Reading an antibody Fv against the winged helix domain of NrtR

The target is the DNA-binding winged helix domain of NrtR from Pseudomonadota, and the binder is an antibody Fv, made of a heavy chain (HC) and a light chain (LC). Every structure and every outcome here is computed by a model that predicts complexes and judges their interfaces; none is measured, and whether any of these designs really binds is unknown. Residues are numbered sequentially along each chain as shown.

Target sequence: MPVDELKNYSLAFDHEKIITAALHRLRQKTMYSLLPVYCLPETFTHGQLLEATEVILGQSIQRKSLIRRFEASGMFEDTGESVATGTRKARLWRRKPNVDFHFFSRNLLTD

Starting design: VH: EVQLQESGAELMKPGASVKISCKATGYTFTKYDIEWIKQRPGHSLEWIGEIEVADGEGYYNEKVKGKVTFTADASSNTAYMQLSSLTSEDSAVYYCAREDRYDAYWGQGTTLTVSS VL: DIELTQSPATLSVTPGDSVSLSCRASQSVLDELHWYQQKSHESPRLLIKYITESASGIPSRFSGSGSGTDFTLSINSVETEDFGVYFCQQRFASPVTFGGGTKLDIK

A model of the two together, with the target as the first chain:
Amino acid sequence: MPVDELKNYSLAFDHEKIITAALHRLRQKTMYSLLPVYCLPETFTHGQLLEATEVILGQSIQRKSLIRRFEASGMFEDTGESVATGTRKARLWRRKPNVDFHFFSRNLLTD
Amino acid sequence: EVQLQESGAELMKPGASVKISCKATGYTFTKYDIEWIKQRPGHSLEWIGEIEVADGEGYYNEKVKGKVTFTADASSNTAYMQLSSLTSEDSAVYYCAREDRYDAYWGQGTTLTVSS
Amino acid sequence: DIELTQSPATLSVTPGDSVSLSCRASQSVLDELHWYQQKSHESPRLLIKYITESASGIPSRFSGSGSGTDFTLSINSVETEDFGVYFCQQRFASPVTFGGGTKLDIK
């Protein structure tokens, strides 16, 4: 279920506050990490990562901004395979084994 | 040296269409996107969108949906922006631009005047 | 759309003065905040990328700082060629947006 749709149900007041706080925390983590990768299959495209990130954030983002962070993370490897996306092919990526979770650098993420 | 050379000024009537060109030299044309930016007199810069030159895929500001179409011709190293159904609100300078991790390169601008 | 609010709108200075130009974003833009200079009848020129990183050929008197939603472009010892309009740009959210600009006038 999309996280924004939870607000359209009649929830108890205290449950709505808990869900709203959890959504805020998820969005903050998504801003500063590649956490949406954990919602994707073992192999995935940049387009799938972008879509998942945009769903969680609830806004459109620049794909080049996300790809820059993706490439800088060092957490992923090119599988050498592609999948068709209409008339073109998109490269498939996967997480490297045994790589620690990457947070973006302090200069990128300082508030 | 990276250069973006835009087509010359245009004087158009309301309801017409215009196609502005942006010729790229000094780099591999298909390696970078071309962006388009509008600047009306007395207004700030407004991002129109970009084209992924290698595949022809356009990404548009929602505000220009149905007004603008991007194309590119790799054989001539030229990107194009077509504006349709022109109104006086379309009178502006239009820039093409290309950027990378460190730098940005802008065309000289194309002045479009739409008057009855 | 992410709104970028620049202040002041106009700043008059004497060459040799040091100035700071403010840009505030309506939400966090991470490090995707960039600065441009535009002189009369010219295309915009990139000064600073990613808050603090000077573009090629930019004089060291230009520097950027800030984080989150509040950002500053500093010009140490303004020179006469520095007059013009300065824009901030965010490239985190779609669409890309620019601030309204700060006009730097030289006395």

How does the starting design sit? Its heavy chain faces a basic patch on the target. D33 in CDR-H1 forms salt bridges with target R63 and K64, E50 and E52 in CDR-H2 both pair with R63, and D55 pairs with R88. Y59 lies against R63, while R101 in CDR-H3 sits near target R68, a like charge. The light chain covers more varied ground. In CDR-L1, L30 rests on target M31, Y32 and R69, D31 and E32 form salt bridges with R68, and Q27 hydrogen-bonds to Q59. Y50 in CDR-L2 lies on R68. In CDR-L3, F92 covers M31 and I61, S94 hydrogen-bonds along S60, I61 and Q62, and V96 touches Q62. This design is the first incumbent, the one each trial must beat.

Would the variant with D to Q at HC position 33 and S to L at LC position 94 hurt the binder's grip on the target? Yes, it is predicted to weaken binding by a large margin, and the incumbent stays. HC D33 held target R63 and K64 through charge, and LC S94 hydrogen-bonded to S60, I61 and Q62. The model finds no reliable placement for the variant, so its new contacts are unknown. Glutamine has no charge and leucine cannot hydrogen-bond through its side chain, which may explain the fall, but the two mutations are not separated.

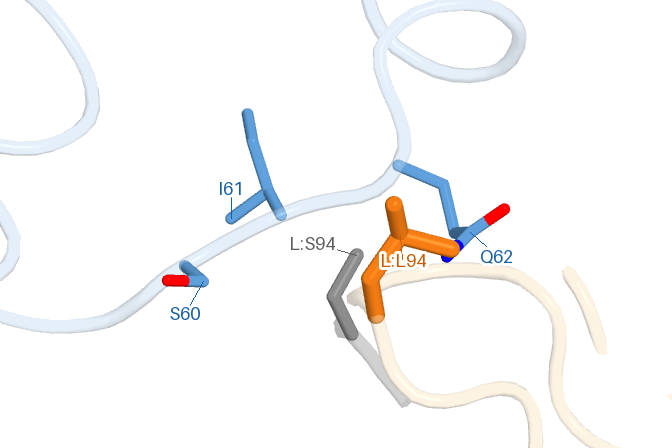
LC S94L laid onto the earlier design's pose, with the old side chain in gray, the new one in orange and target S60, I61 and Q62 in blue. Only one of the repeated predictions is pictured each time, with dashes for its possible hydrogen bonds; the discussion ignores those that don't recur across predictions.

Will L to N at LC position 30 let the binder engage the target more strongly? No, the prediction is far less strongly, and the incumbent is unchanged. L30, in CDR-L1, lies against target M31, Y32 and R69. With asparagine there, the model no longer commits to a pose. This mutation stands alone, so the loss is its own; a likely reason is that a polar side chain is a poor replacement for a greasy one beside methionine and tyrosine.

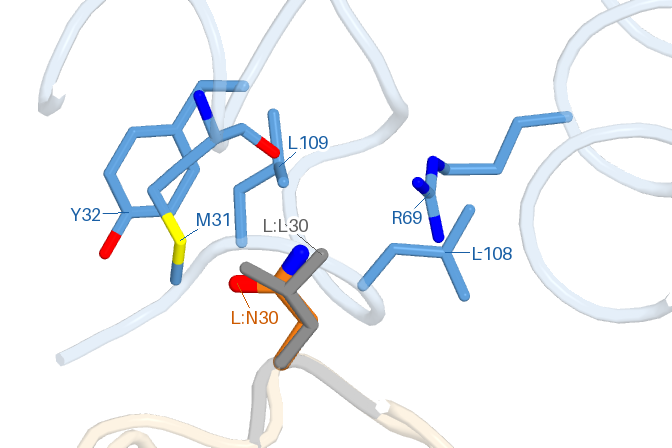
LC L30N laid onto the earlier design's pose, near target M31, Y32, R69, L108 and L109.

Classify the effect of E to Y at HC position 50 together with L to P at LC position 30 on interface affinity: enhancing, neutral, or detrimental? Detrimental, by a large predicted margin, so the incumbent remains. HC E50 supplied a salt bridge to target R63, and LC L30 supplied contact with M31, Y32 and R69. No dependable pose emerges for the pair. Tyrosine carries no negative charge to offer R63, a plausible part of the loss, though proline at the other site may matter as much.

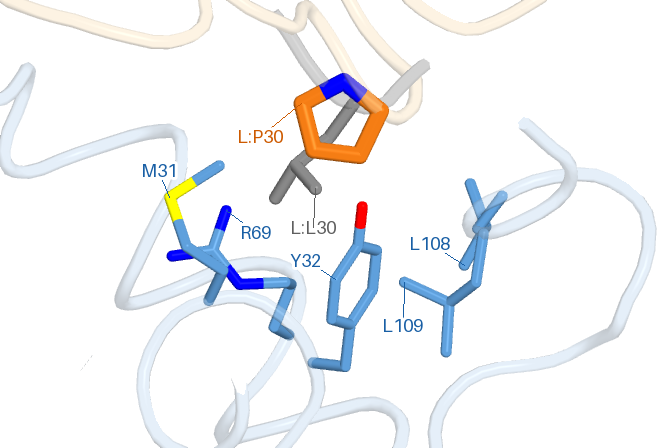
LC L30P laid onto the earlier design's pose, near target M31, Y32, R69, L108 and L109.

What happens to affinity for the target when F to Y at LC position 92 is introduced into the binder? Predicted affinity falls steeply, and the incumbent holds its place. F92, in CDR-L3, covers target M31 and I61 while its backbone hydrogen-bonds with the backbone of Q62. Tyrosine keeps the aromatic ring and adds only a hydroxyl, yet the modelled complex loses its definition. The added polarity may be unwelcome against such nonpolar neighbors.

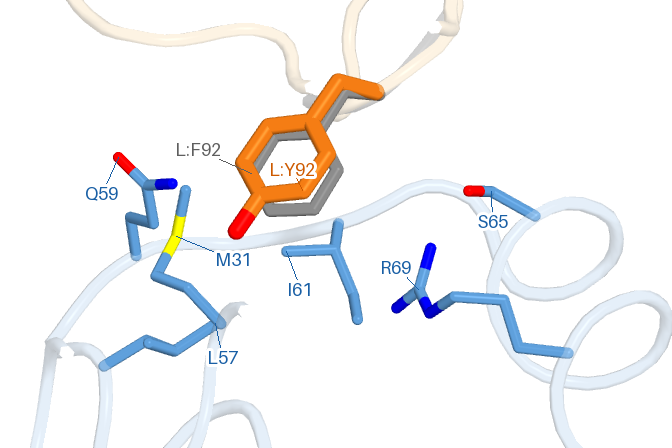
LC F92Y laid onto the earlier design's pose, near target M31, L57, Q59, I61, S65 and R69.

We are trying to decide which designs to keep, so is the variant with D to E at HC position 33 and F to L at LC position 92 expected to bind the target worse than the incumbent? Yes, much worse in the prediction, and it is not carried forward. HC glutamate keeps the negative charge that faced target R63 and K64. LC leucine stays nonpolar but gives up the aromatic ring that covered M31 and I61. That missing ring is one possible cause, but with no trustworthy pose and two mutations made together, the blame cannot be assigned.

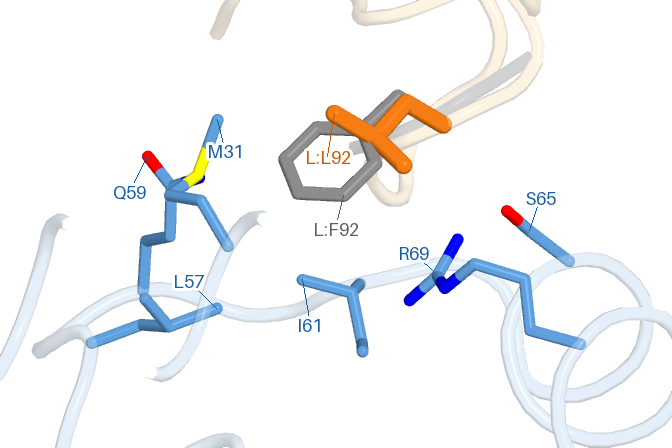
LC F92L laid onto the earlier design's pose, near target M31, L57, Q59, I61, S65 and R69.

Would Y to A at LC position 50 hurt the binder's grip? Yes, binding is predicted to weaken, plainly though not drastically, and the incumbent stays. Y50, in CDR-L2, lies across target R68. Alanine is too small to offer the same cover, which probably accounts for the loss, although the variant's own contacts cannot be read with confidence.

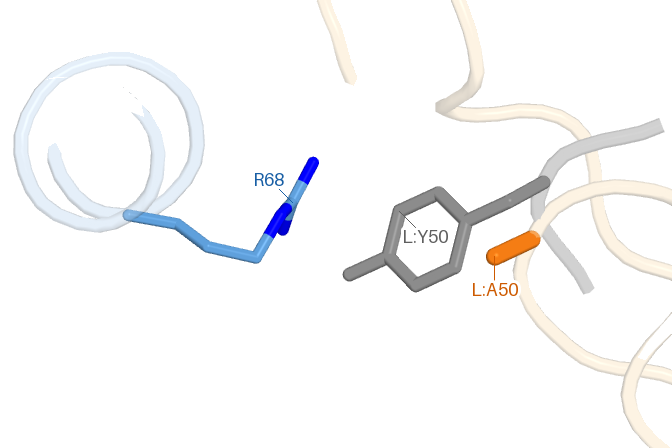
LC Y50A near target R68.

Will R to D at HC position 101, I to Q at LC position 51 and S to T at LC position 94, made together, let the binder engage the target more strongly? No, far less strongly according to the model, so the incumbent stands. HC R101 sat near target R68, where an acid might look attractive on charge alone. LC I51 only grazed N107, while LC S94 hydrogen-bonded with S60, I61 and Q62. Threonine keeps a hydroxyl but is bulkier. With three mutations and no settled pose, the contacts do not show which one does the damage.

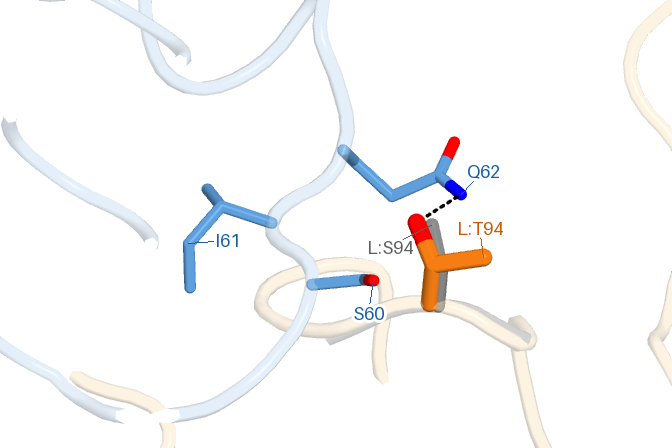
LC S94T near target S60, I61 and Q62.

Classify L to V at LC position 30: enhancing, neutral, or detrimental? Neutral; predicted affinity is about the same, and the incumbent is kept. Valine still rests on target M31 and Y32, and it exchanges the contact with R69 for one with L108. Nearby, LC S28 gains a hydrogen bond to Y32. Valine is nonpolar like leucine, which likely explains why this site accepts it when asparagine fared so badly.

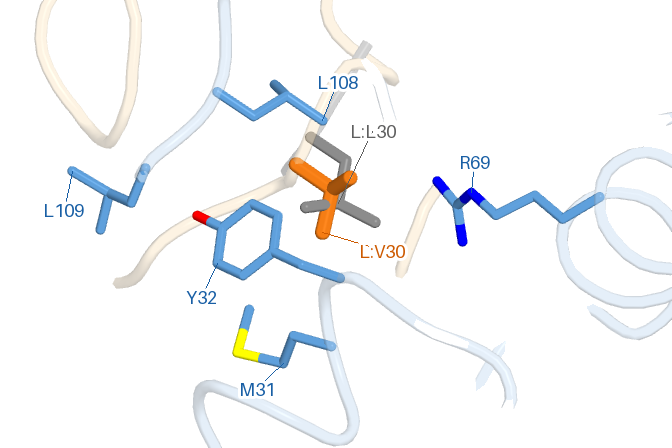
LC L30V near target M31, Y32, R69, L108 and L109.

What happens to affinity when E to Q at HC position 50 and F to L at LC position 92 are introduced together? The model expects a large fall, and the incumbent is unchanged. HC E50 paired with target R63; glutamine is similar in size but uncharged, so it cannot form that salt bridge. LC F92 covered M31 and I61, and leucine again lacks the ring. Either change could contribute, and the uncertain pose does not separate them.

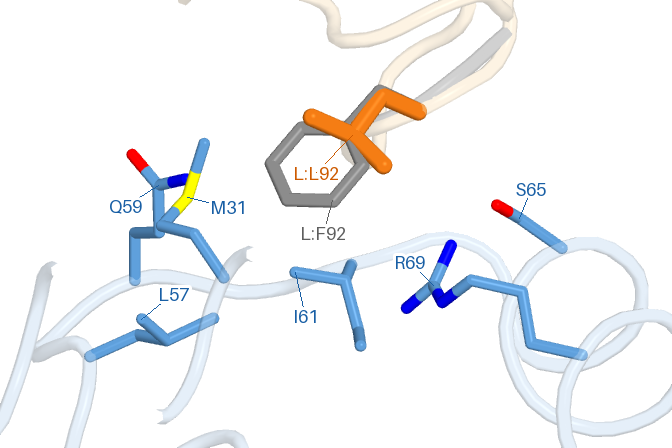
LC F92L laid onto the earlier design's pose, near target M31, L57, Q59, I61, S65 and R69.

Should we expect V to H at LC position 96 to bind the target worse than the incumbent? Yes, far worse in the prediction, and the incumbent remains. V96, near the end of CDR-L3, makes a small nonpolar contact with target Q62. Histidine is larger and more polar, and the model cannot place the complex confidently with it. Size or polarity could be responsible; the contacts do not say which.

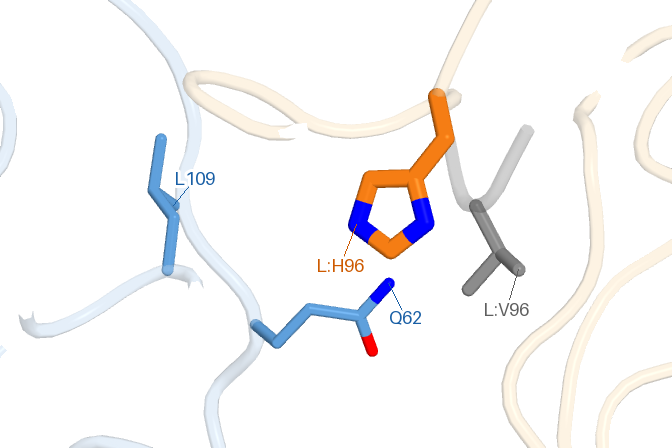
LC V96H near target Q62 and L109.

Would A to Y at LC position 93 hurt the binder's grip? No, it is predicted to improve it, and this variant becomes the incumbent. A93, in CDR-L3, only skimmed target Q59, S60, I61 and Q62. Tyrosine lies firmly against Q59 and I61. Alongside it, LC S94 gains contact with I61 and LC S28 hydrogen-bonds to Y32. The mutation is alone, so the gain belongs to it, most likely because a large aromatic side chain covers surface that alanine could not reach.

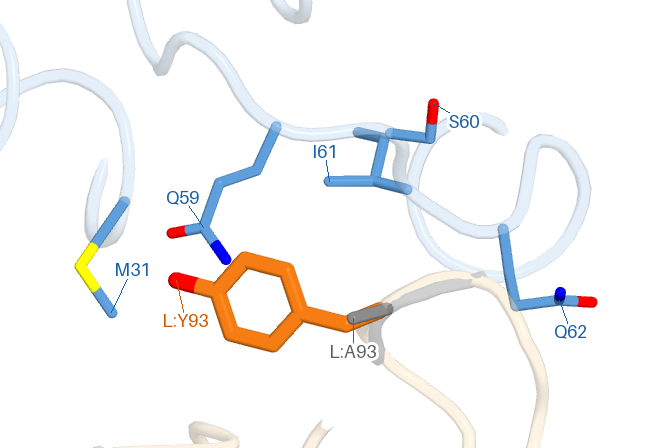
LC A93Y near target M31, Q59, S60, I61 and Q62.

Will D to E at HC position 33 with L to A at LC position 30 let the new incumbent engage the target more strongly? No, about as strongly, by the model's estimate, so it is not adopted. HC E33 keeps its salt bridge with target K64 but loses the one with R63, and LC A30 still touches M31 and Y32. Elsewhere, HC E50 loses its salt bridge with R63, while LC D31 gains one with R69 and LC Y50 a hydrogen bond to R68. The gains and losses may simply offset each other.

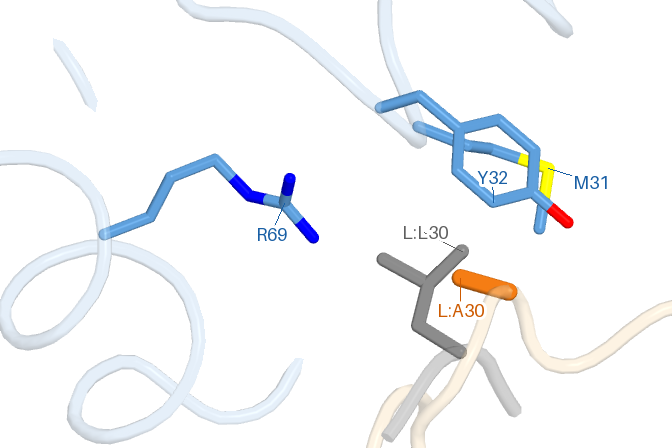
LC L30A near target M31, Y32 and R69.

Classify L to Y at LC position 30: enhancing, neutral, or detrimental? Detrimental, by a plain predicted margin, and the incumbent stays. Leucine touched both M31 and Y32 of the target; tyrosine keeps only M31, and the hydrogen bond from LC S28 to Y32 disappears. The larger, more polar side chain probably suits this spot less well than a compact nonpolar one.

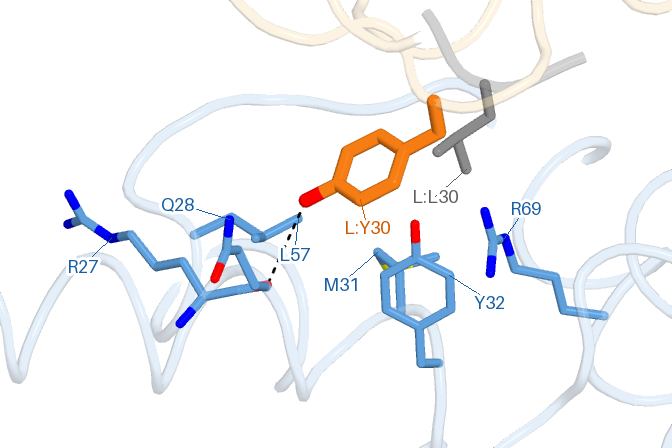
LC L30Y near target R27, Q28, M31, Y32, L57 and R69.

What happens to affinity when D to W at HC position 55, D to G at HC position 103 and L to I at LC position 30 are introduced together? Predicted affinity rises, and the triple variant becomes the incumbent. HC W55 gives up the salt bridge with target R88 but still lies against it, while HC E52 picks up a salt bridge with R88. HC position 103 has no steady target contact before or after. LC I30 keeps M31 and Y32. HC R101 now packs on R68 and LC Y50 hydrogen-bonds to it, though LC E32 loses its packing on S65. A broad aromatic surface over arginine may help, but the gain belongs to the set.

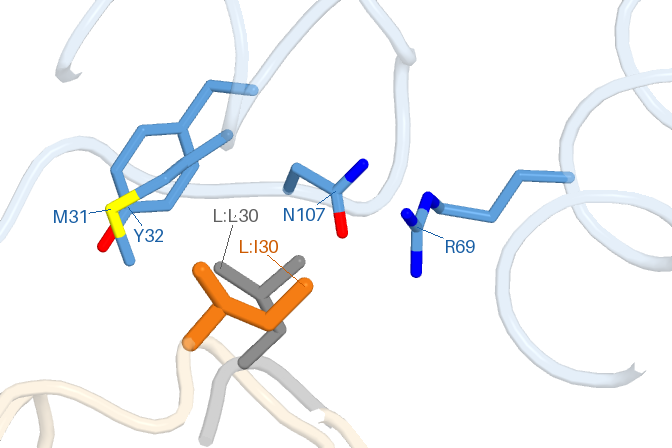
LC L30I near target M31, Y32, R69 and N107.

Is the variant with D to Q at LC position 31 and F to I at LC position 92 expected to bind worse than the incumbent? Yes, worse in the prediction, and it is set aside. LC Q31 actually gains a hydrogen bond and packing with target N107. LC I92 keeps M31 and its backbone pairing with Q62, but loses L57, I61 and R69. LC Y50 also loses its hydrogen bond to R68. The smaller nonpolar surface at position 92 is a reasonable suspect, not a proven one.

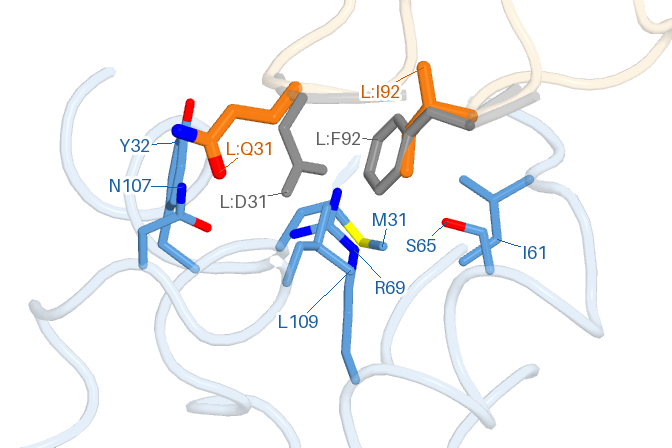
LC F92I and D31Q near target M31, Y32, I61, S65, R69, N107 and L109.

Would S to A at LC position 28 with D to N at LC position 31 hurt the binder's grip? No, the model predicts an improvement, and this pair joins the incumbent. A28 gives up the hydrogen bond to target Y32 and now only brushes M31 and Y32. N31, whose predecessor merely neared R106 and N107, packs on L109. LC I30 also reaches L109, and LC E32 regains its packing on S65. Losing a negative charge may ease position 31 against nonpolar L109, but the two mutations share the credit.

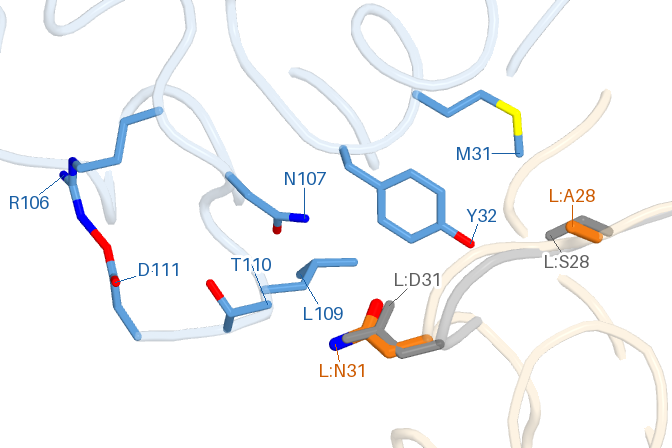
LC S28A and D31N near target M31, Y32, R106, N107, L109, T110 and D111.

Will Y to T at HC position 59 let the binder engage the target more strongly? No, less strongly, the prediction says, and the incumbent stays. Y59, in CDR-H2, lies against target R63. Threonine makes no steady contact with the target, and HC E50 and E52 both lose their salt bridges with R63. The small side chain probably cannot provide the cover over R63 that tyrosine did.

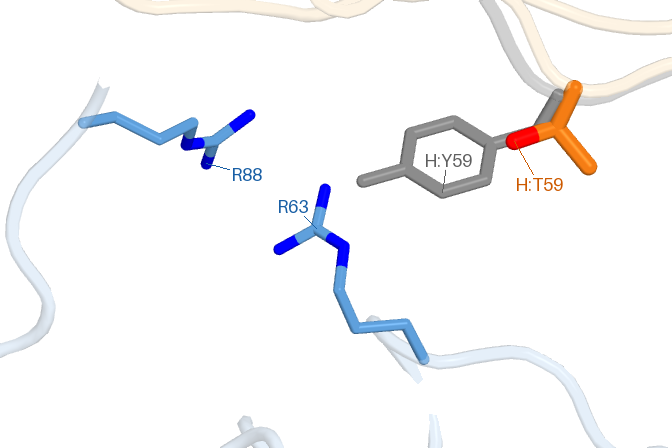
HC Y59T near target R63 and R88.

Classify E to F at HC position 57, E to R at HC position 99 and Y to L at LC position 50, taken together: enhancing, neutral, or detrimental? Detrimental, with a large predicted loss, so the incumbent is retained. HC E57 paired with target R88, HC E99 with K64 and R68, and LC Y50 hydrogen-bonded to R68. The replacements remove two acids, and arginine adds positive charge facing a positive patch. Repulsion is a plausible contributor, but the pose is unreliable and the three effects are not separated.

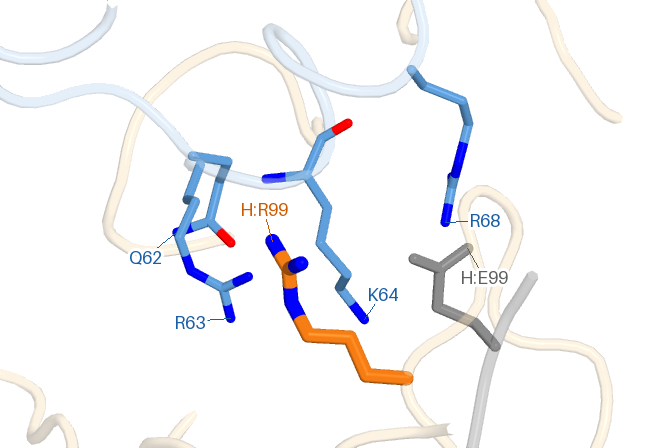
HC E99R laid onto the earlier design's pose, near target Q62, R63, K64 and R68.

The best design overall is therefore the incumbent that carries D55W and D103G in HC, and S28A, L30I, D31N and A93Y in LC. It is predicted to bind far better than the starting design, with a confidently modelled interface.

Final design: VH: EVQLQESGAELMKPGASVKISCKATGYTFTKYDIEWIKQRPGHSLEWIGEIEVAWGEGYYNEKVKGKVTFTADASSNTAYMQLSSLTSEDSAVYYCAREDRYGAYWGQGTTLTVSS VL: DIELTQSPATLSVTPGDSVSLSCRASQAVINELHWYQQKSHESPRLLIKYITESASGIPSRFSGSGSGTDFTLSINSVETEDFGVYFCQQRFYSPVTFGGGTKLDIK

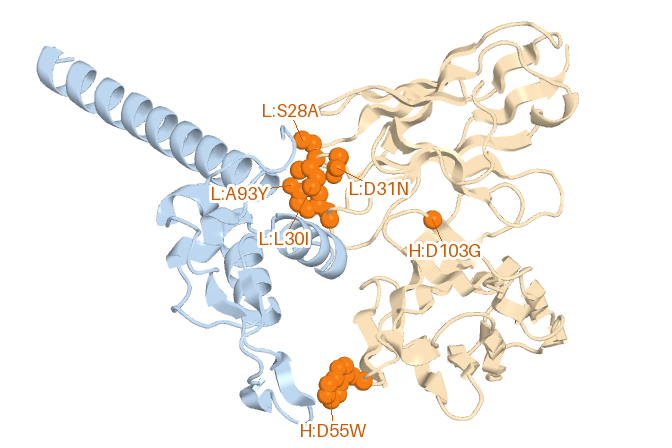
The whole final complex, with the target in pale blue, the binder in pale orange and the side chains that differ from the start as orange spheres.

What does this target want from a binder? The predictions favor acids on the heavy chain facing target R63, K64, R68 and R88: D33, E50, E52, E57 and E99. Replacing 50, 57 or 99 was costly, though always in company. Position 33 tolerated glutamate in one pairing, while glutamine there was part of a large loss. Y59 has clearer support, since threonine alone weakened binding. Tryptophan at 55 belongs to a winning set, but its own share is unknown.

On the light chain, position 30 favors a compact nonpolar side chain against M31 and Y32. Valine alone held steady, and isoleucine was part of a gain; asparagine and tyrosine alone both lost. Position 92 favors phenylalanine: the extra hydroxyl of tyrosine was costly by itself, and leucine or isoleucine appeared only in losing combinations. Tyrosine at 93 is the clearest single gain, covering Q59 and I61. Keep tyrosine at 50 near R68 and valine at 96 near Q62, because alanine and histidine respectively lost on their own. Serine at 94 is best left alone, given its hydrogen bonds to S60, I61 and Q62, though its replacements were never tested singly. Alanine at 28 and asparagine at 31 are favored as a pair.

Avoid, then, adding positive charge opposite the basic patch, putting polar groups where M31 and I61 need nonpolar cover, and trimming the aromatic side chains that lie over arginines. An extra contact is no guarantee either: glutamine at LC position 31 gained one with N107 in a variant that was still predicted to bind worse.